# Designing a minibinder for a GGDEF domain-containing protein

The target is a GGDEF domain-containing protein from Betaproteobacteria.

Target sequence: MTEDLAALDRFTTVLEWLLAVRERRIELANVVLIHVCFHDRQRLGDAYGASEAHHMLAELGNRLRQAFRKSDLVARDGTDFWILIPYEVPATVTERVATLVDMAAKDGLDIVDRDIGFYSLAGTDSGDEAFTSAAAFLDYLKQHEQTTYRWQHVQLAT

Starting binder: MKRYEITFKVSKFPREQTLIVTQDDDGDLSIDRVDINGKSLPASDLPPFILDIFIELARERLKKAN

Predicted complex (target, then binder):
Amino acid sequence: MTEDLAALDRFTTVLEWLLAVRERRIELANVVLIHVCFHDRQRLGDAYGASEAHHMLAELGNRLRQAFRKSDLVARDGTDFWILIPYEVPATVTERVATLVDMAAKDGLDIVDRDIGFYSLAGTDSGDEAFTSAAAFLDYLKQHEQTTYRWQHVQLAT
Amino acid sequence: MKRYEITFKVSKFPREQTLIVTQDDDGDLSIDRVDINGKSLPASDLPPFILDIFIELARERLKKAN
Repeated sequence: MTEDLAALDRFTTVLEWLLAVRERRIELANVVLIHVCFHDRQRLGDAYGASEAHHMLAELGNRLRQAFRKSDLVARDGTDFWILIPYEVPATVTERVATLVDMAAKDGLDIVDRDIGFYSLAGTDSGDEAFTSAAAFLDYLKQHEQTTYRWQHVQLAT
Repeated sequence: MKRYEITFKVSKFPREQTLIVTQDDDGDLSIDRVDINGKSLPASDLPPFILDIFIELARERLKKAN
């Protein structure tokens, strides 16, 4: 519980730094942000109860941390997972994440829709003025994940 | 051995960011910590790829100071 909050705070702090300095160093934005989200948190709670739904999401978070080296940042915020990694070929990263998400789905999370987004910070010096902090940026991605034209967005294969 | 506090202001973020950096006698840079408005992360809490980014940023800034 407390470890999740500390991890999210560390993730947010690092992301804020990266966003703030990317305009000055394009090659320093060789960082990929991954977003895994499960829609309809209420349905998970209704089906499994809050405690079991939390456990299922926490277990996926643990598997993501194990699959990405300790040099990467993995955080969970409710039904959203955020991962910062150094640049990798998108197909390789997509397969790794999709495999883990599919395993979690088989364990019961498939009762709700899910999406995976991939965002390269290298190409993100946009004129989008919807954010003044890392939190605002993440909120923007959550609301525009299917319509963001300036970000790489890889739809999860079925 | 020299210690630097390097502060960044960028137009998109109003918050000030500071790198605390040590330069050894050979000129090699290492990150001691990073600060954002009273929040601090020691280098030990940061992944190596993040530290590499910050070291390059510090190197760029110190080069311009000359």

Every structure here, and every verdict on whether a mutation strengthens, weakens or preserves binding, is computed rather than measured.

## The binder's helix and neighbouring strands

Can you tell whether F49→Y in the binder improves or worsens binding? It is predicted to improve it. Near the start of the binder's helix, F49 rests against target V31, S71, I85 and P86. Tyrosine keeps this packing, except with S71, and adds hydrogen bonds to the backbone of target L84 and I85. Its hydroxyl probably anchors a ring that already suits this nonpolar patch.

Elsewhere, binder Q17 gains a hydrogen bond to the backbone of target E16, and the backbone of binder D45 bonds to target R10, while some packing on target A20 and S71 is lost. This mutant becomes the parent, the design on which further mutations are made.

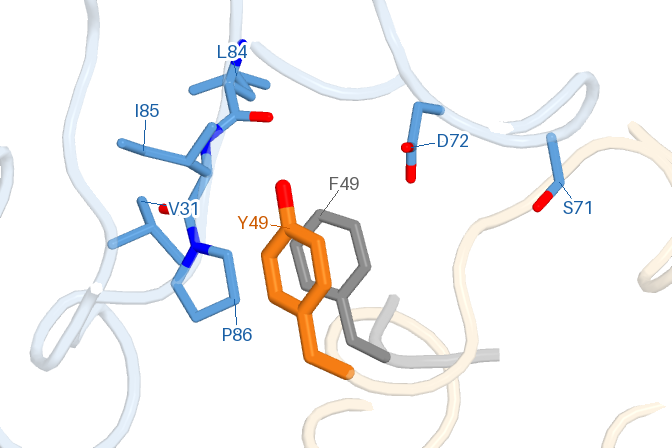
F49→Y beside target V31, S71, L84, I85 and P86, with the old side chain gray, the new one orange and target residues blue. Each close-up shows one of several predicted models, with close polar atoms joined by dashes; some don't hold up in repeat predictions, and the text doesn't count them.

Would you keep or drop a mutant with Q17→I and P47→S? Drop it; predicted binding suffers badly. In the parent, Q17 on the second strand touches target W17 and bonds to the backbone of target E16. Binder P47, just before the helix, lies against target S71, D72 and L73. Isoleucine has no polar side-chain group, and serine lacks proline's rigidity. Either could matter, but the mutant cannot be placed reliably on the target, so its contacts are unknown.

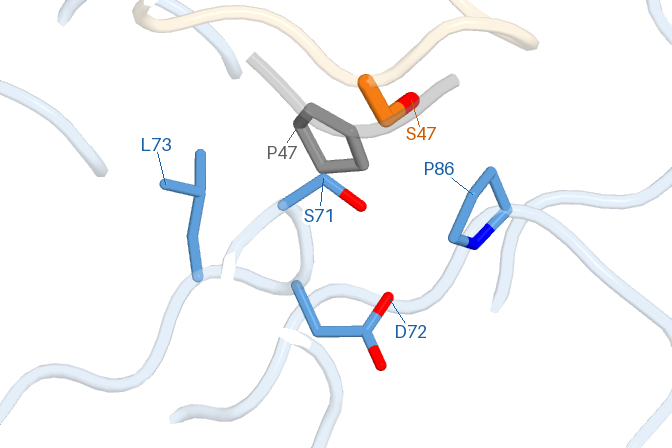
P47→S beside target S71, D72, L73 and P86.

How would binding shift if the binder took on L41→E, D45→N, L46→N and Y49→R? It is predicted to weaken sharply. The parent's L41 covers target R10 and T13, its D45 also meets R10, and its L46 grazes target V14 and S71. The mutations make both leucines polar and put a flexible, charged arginine where tyrosine fits against target V31, I85 and P86. No dependable bound structure emerges. Lost nonpolar packing is a plausible cause, though no single mutation can be blamed.

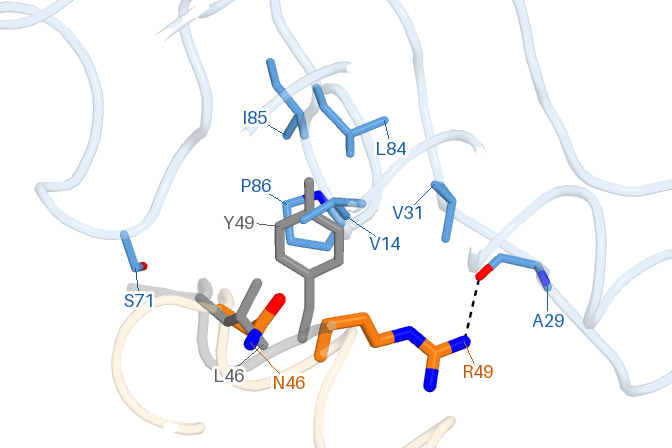
Y49→R and L46→N with target V14, V31, S71, I85 and P86.

Does I36→S improve or worsen binding? It worsens predicted binding greatly. On the binder's third strand, I36 leans against target E16 and W17. Serine is much smaller and polar, and the mutant finds no convincing position on the target. This parent may depend on the isoleucine's packing, although that need not hold in other surroundings.

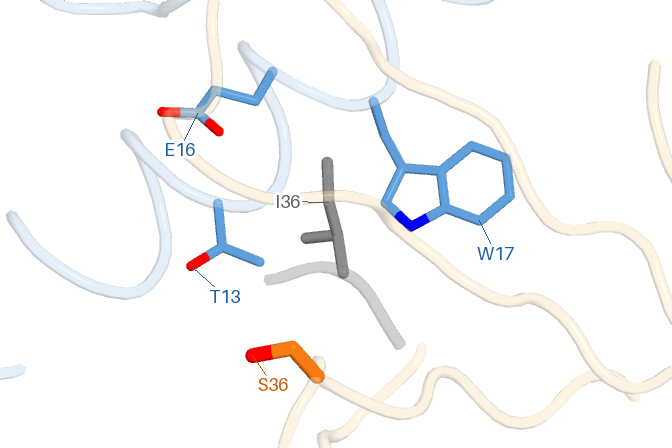
I36→S, laid onto the parent's pose, near target T13, E16 and W17.

Is a mutant with P14→H, K39→W, L41→Q and E60→W worth keeping? No; computed binding falls steeply. In the parent, K39 forms a salt bridge with target D9, and E60 does so with target R25. Binder P14 touches target T132, and binder L41 meets target R10 and T13. Tryptophan can preserve neither charge pair, and glutamine makes position 41 polar. These are possible costs, but without a trustworthy model of the complex they remain guesses.

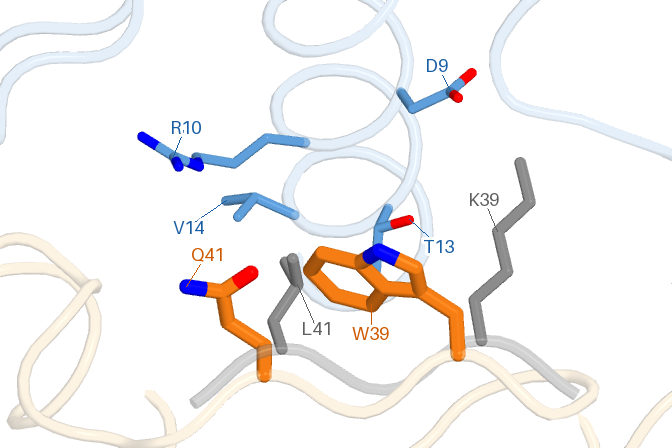
L41→Q and K39→W beside target D9, R10, T13 and V14.

What happens to binding with L57→R? It is expected to become much weaker. L57, on the binder's helix, makes a leucine-to-leucine contact with target L28. Arginine brings a positive charge to that nonpolar spot, close to target R24 and R25. Poorer packing and repulsion are both plausible, though the mutant's placement is too uncertain to show either. The parent still carries only F49→Y.

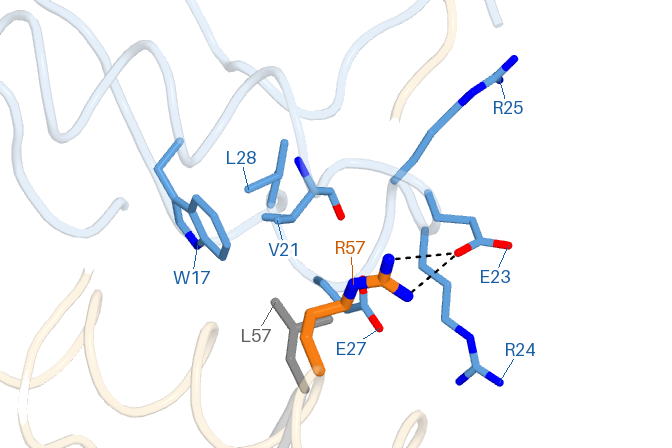
L57→R among target V21, R24, R25 and L28.

## The loop and strands facing target E16 to R24

Do F13→R and P48→E together help or hurt? They hurt predicted binding. The binder's loop residue F13 sits against target E16 and T132, whereas arginine only brushes these and target S133, forming no salt bridge with the glutamate. Binder P48 has only a faint contact with target S71, and E48 has no lasting partner. Binder Q17 and D45 also lose their hydrogen bonds, and binder I36 leaves target W17. The ring may suit this surface better than a charge does, but its effect is not isolated.

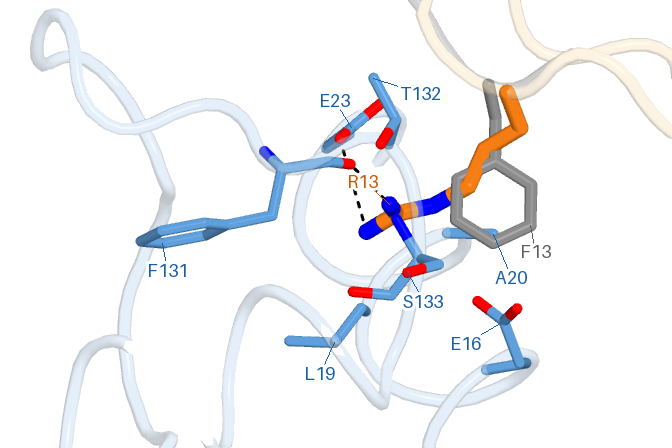
F13→R with target E16, L19, F131, T132 and S133.

Would you keep or drop the combination V10→F, D35→E, I36→S and D45→E? Keep it; modelled binding improves, and this becomes the parent. In the binder's loop, F10 retains valine's contacts with target A20 and E23 and reaches target R24. Next door, binder S11 and K12 gain hydrogen bonds to target E23. Binder S36 trades isoleucine's packing for a hydrogen bond to target E16, as binder Q17 loses its own. Binder E35 keeps a backbone bond to target W17, while binder E45 still touches target R10 but loses the backbone bond.

I36→S is very damaging alone, so its effect evidently depends on its company. The gain belongs to the set.

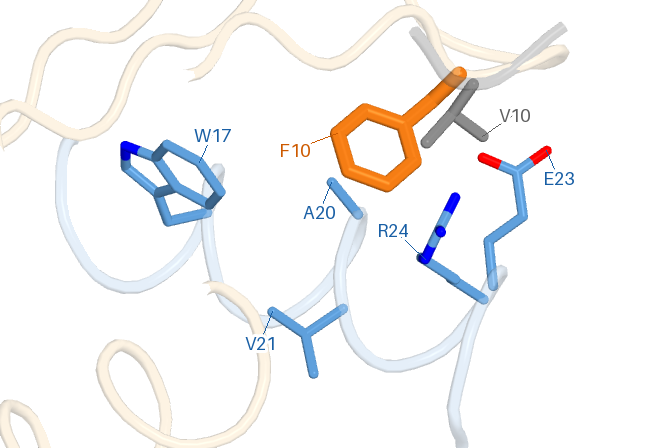
V10→F beside target A20, E23 and R24.

How would binding respond to V34→M? It would likely weaken, according to the prediction. Both side chains reach target W17 from the binder's third strand. With methionine, however, neighbouring E35 loses its backbone hydrogen bond to that tryptophan, and binder E45 parts from target R10. Valine's short, branched side chain favors strands and may hold this one in place better.

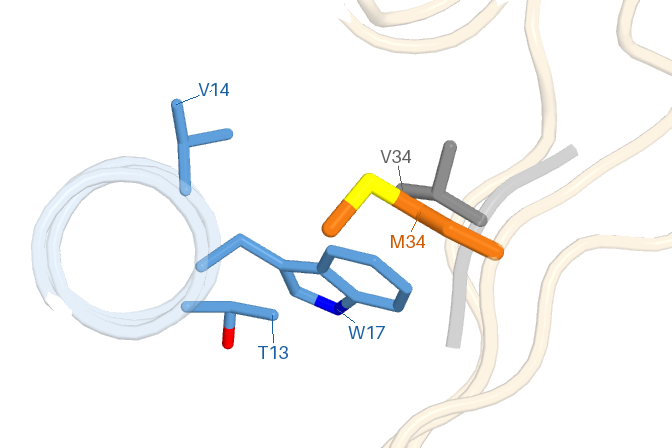
V34→M near target T13, V14 and W17.

Can you tell whether F10→G improves or worsens binding? Neither; the prediction looks neutral, and the parent keeps F10. Removing the ring gives up packing against target A20, E23 and R24, leaving only glancing contact with the last two. Binder I53 also leaves target L28. In possible compensation, binder Q17 regains its bond to the backbone of target E16, and binder K64 no longer sits near the like charge of target R24. The ring appears dispensable here.

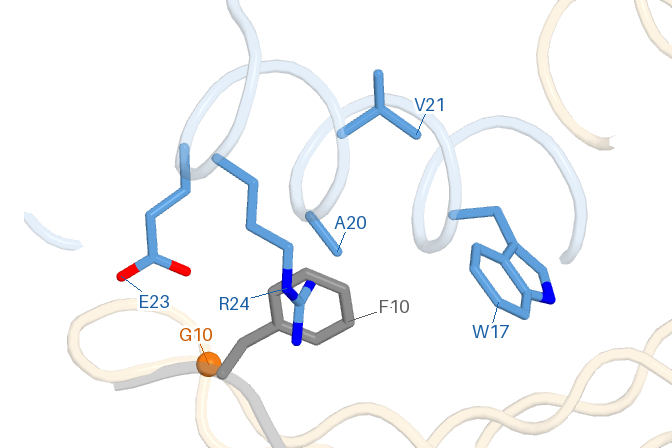
F10→G with target A20, E23 and R24.

Should T18→S be kept or dropped? Either way; predicted binding hardly moves, so T18 stays. Both threonine and serine merely skim target W17 from the binder's second strand. The methyl group that distinguishes them seems to do little at the interface.

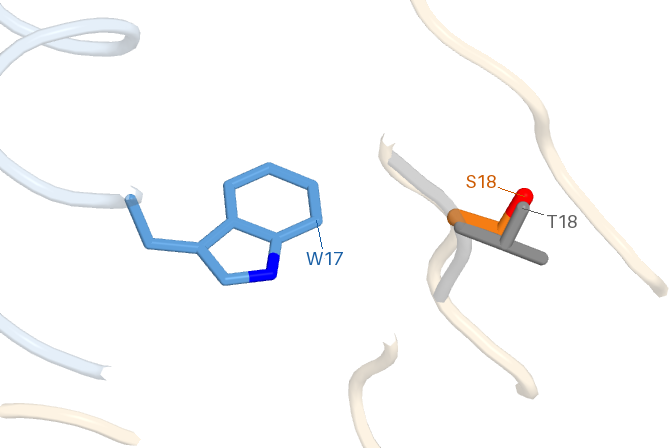
T18→S beside target W17.

How would binding shift if the binder took on S11→K? It is expected to stay about the same, and the parent retains S11. Serine bonds to target E23 through both its side chain and its backbone. Lysine keeps only the backbone bond and gains no salt bridge despite its opposite charge. That backbone interaction may be enough at this loop position.

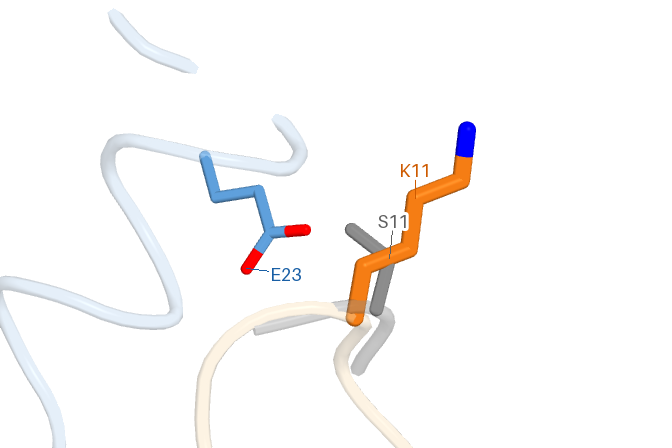
S11→K beside target E23.

Do R15→H and Q17→H improve or worsen binding? They improve it in the model, and both pass into the new parent. Binder R15, in the loop, has no stable partner, whereas H15 hydrogen-bonds to target E16. Binder H17 keeps glutamine's contact with target W17, extends to target A20 and also bonds to E16. Histidine offers a flat ring and a hydrogen-bond donor together, which may suit an acid lying beside a nonpolar patch. The pair comes out ahead even though binder F8 loses its packing with target W17 and binder E35 loses its bond there.

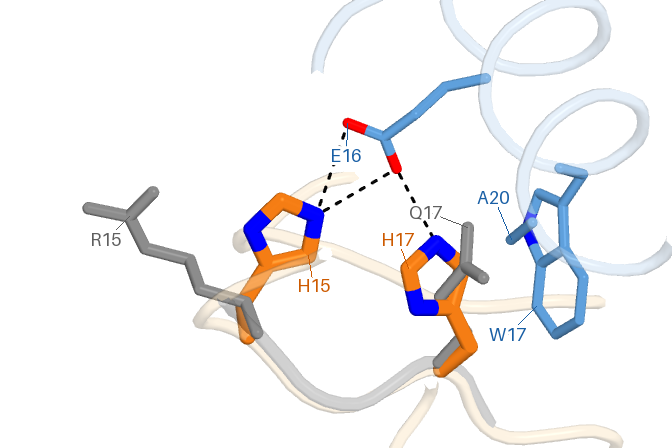
Q17→H and R15→H with target E16, W17 and A20.

## Along the target helix bearing R10 and W17

Would you keep a mutant carrying E35→I and F54→E? Drop it; predicted binding is far weaker. Binder position 35 goes from slight contact with target W17 to none that persists. On the binder's helix, E54 still meets W17, but sets a charge where an aromatic ring lies in the parent. Binder L19 leaves the tryptophan, and binder H17 loses its bond to target E16 and its contact with target A20. Disrupting the nonpolar cover of W17 is a likely cause, though neither mutation is tested alone.

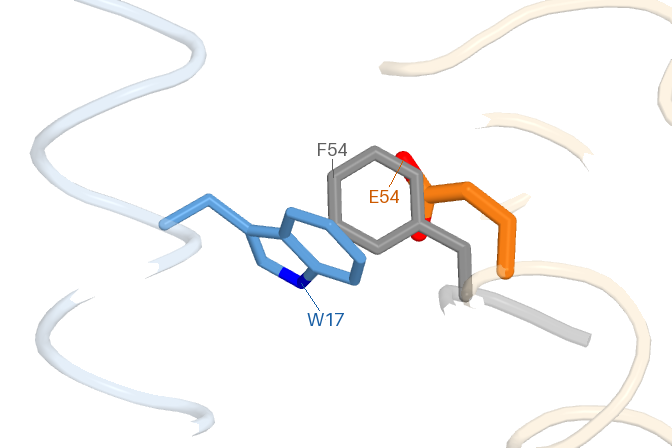
F54→E beside target W17.

What would K12→L, H17→G, L19→F and P47→N do to binding? They are predicted to weaken it greatly. Binder position 12 gives up its backbone bond to target E23, instead touching target L19 and F131 and bonding to the F131 backbone. Binder N47 exchanges proline's contact with target L73 for one with target P86 and hydrogen-bonds to target S71 and D72. Binder F19 stays on target W17, but binder G17 scarcely reaches it and loses histidine's hold on target E16 and A20. The new contacts apparently fail to make up for those they displace.

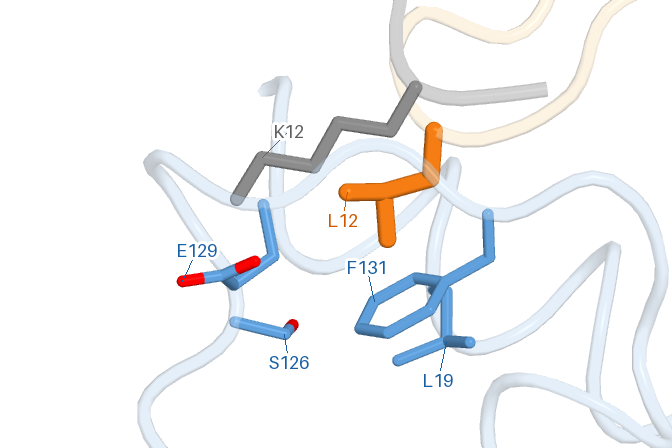
K12→L, with the parent laid onto the mutant's pose, near target L19, S126, E129 and F131.

Is binding better or worse with F10→W, S11→Y, L41→F and I53→W? Much worse, as computed. Binder W10 touches target A20 and V21, giving up phenylalanine's contacts with target E23 and R24. Binder Y11 has no steady partner, and the hydrogen bonds from binder positions 11 and 12 to E23 vanish. Binder F41 and W53 both newly reach target W17, while binder H17 loses target E16 and A20. Together, the larger rings may crowd the interface and pull its polar groups out of line.

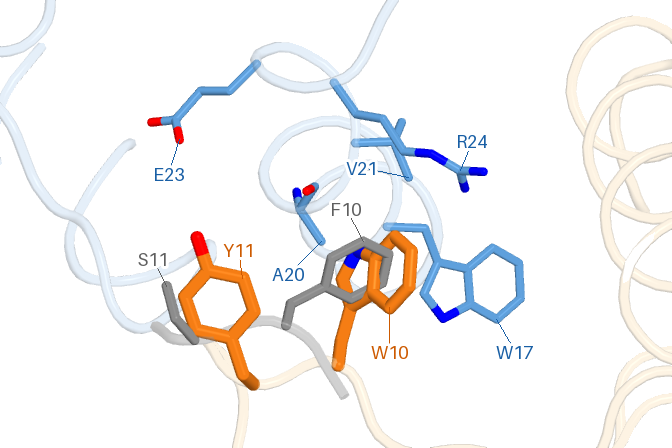
F10→W and S11→Y with target A20, V21, E23 and R24.

Would you keep or drop L41→D? Drop it; modelled binding suffers severely. On the binder's fourth strand, leucine lies across target R10 and T13. Aspartate replaces that packing with a salt bridge to R10. Farther away, binder H17 loses its bond to target E16, and binder P47 leaves target S71. The charge pair seems a poor substitute for a nonpolar side chain that helps seat the binder.

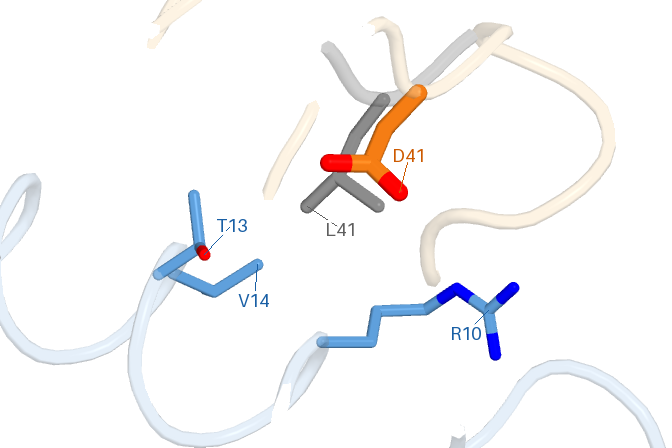
L41→D beside target R10, T13 and V14.

## The whole interface

The best design carries V10→F, R15→H, Q17→H, D35→E, I36→S, D45→E and F49→Y. It is predicted to bind far better than the starting binder, and its interface is modelled with confidence.

Final binder: MKRYEITFKFSKFPHEHTLIVTQDDDGDLSIDRVESNGKSLPASELPPYILDIFIELARERLKKAN

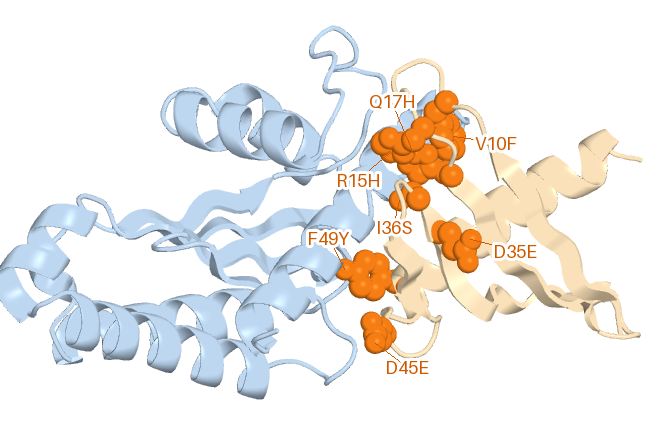
The final complex, with the target pale blue, the binder pale orange and side chains that differ from the start as orange spheres.

## What this target wants from a binder

The predictions favor tyrosine at binder position 49, packed against target V31, I85 and P86 and bonded to the nearby backbone. This is the only gain traced to a single mutation.

They also favor a nonpolar face: binder L19, V34 and F54 around target W17, binder L41 across target R10 and T13, and binder I50, I53 and L57 along the surface from target V14 to L28. Binder F13 and P47 add packing, though they are only ever mutated alongside other positions.

For target E16 and E23, the favored designs supply hydrogen-bond donors. Binder H15, H17 and S36 serve the first, and the backbone of binder positions 11 and 12 serves the second. S36 is favored only in combination. Binder positions 10, 11 and 18 tolerate glycine, lysine and serine, respectively.

The predictions argue against aspartate at binder position 41, arginine at 57, methionine at 34 and, less certainly, charges at 13, 49 and 54 or several bulky rings at once. A new contact is worth judging by what it displaces across the rest of the interface.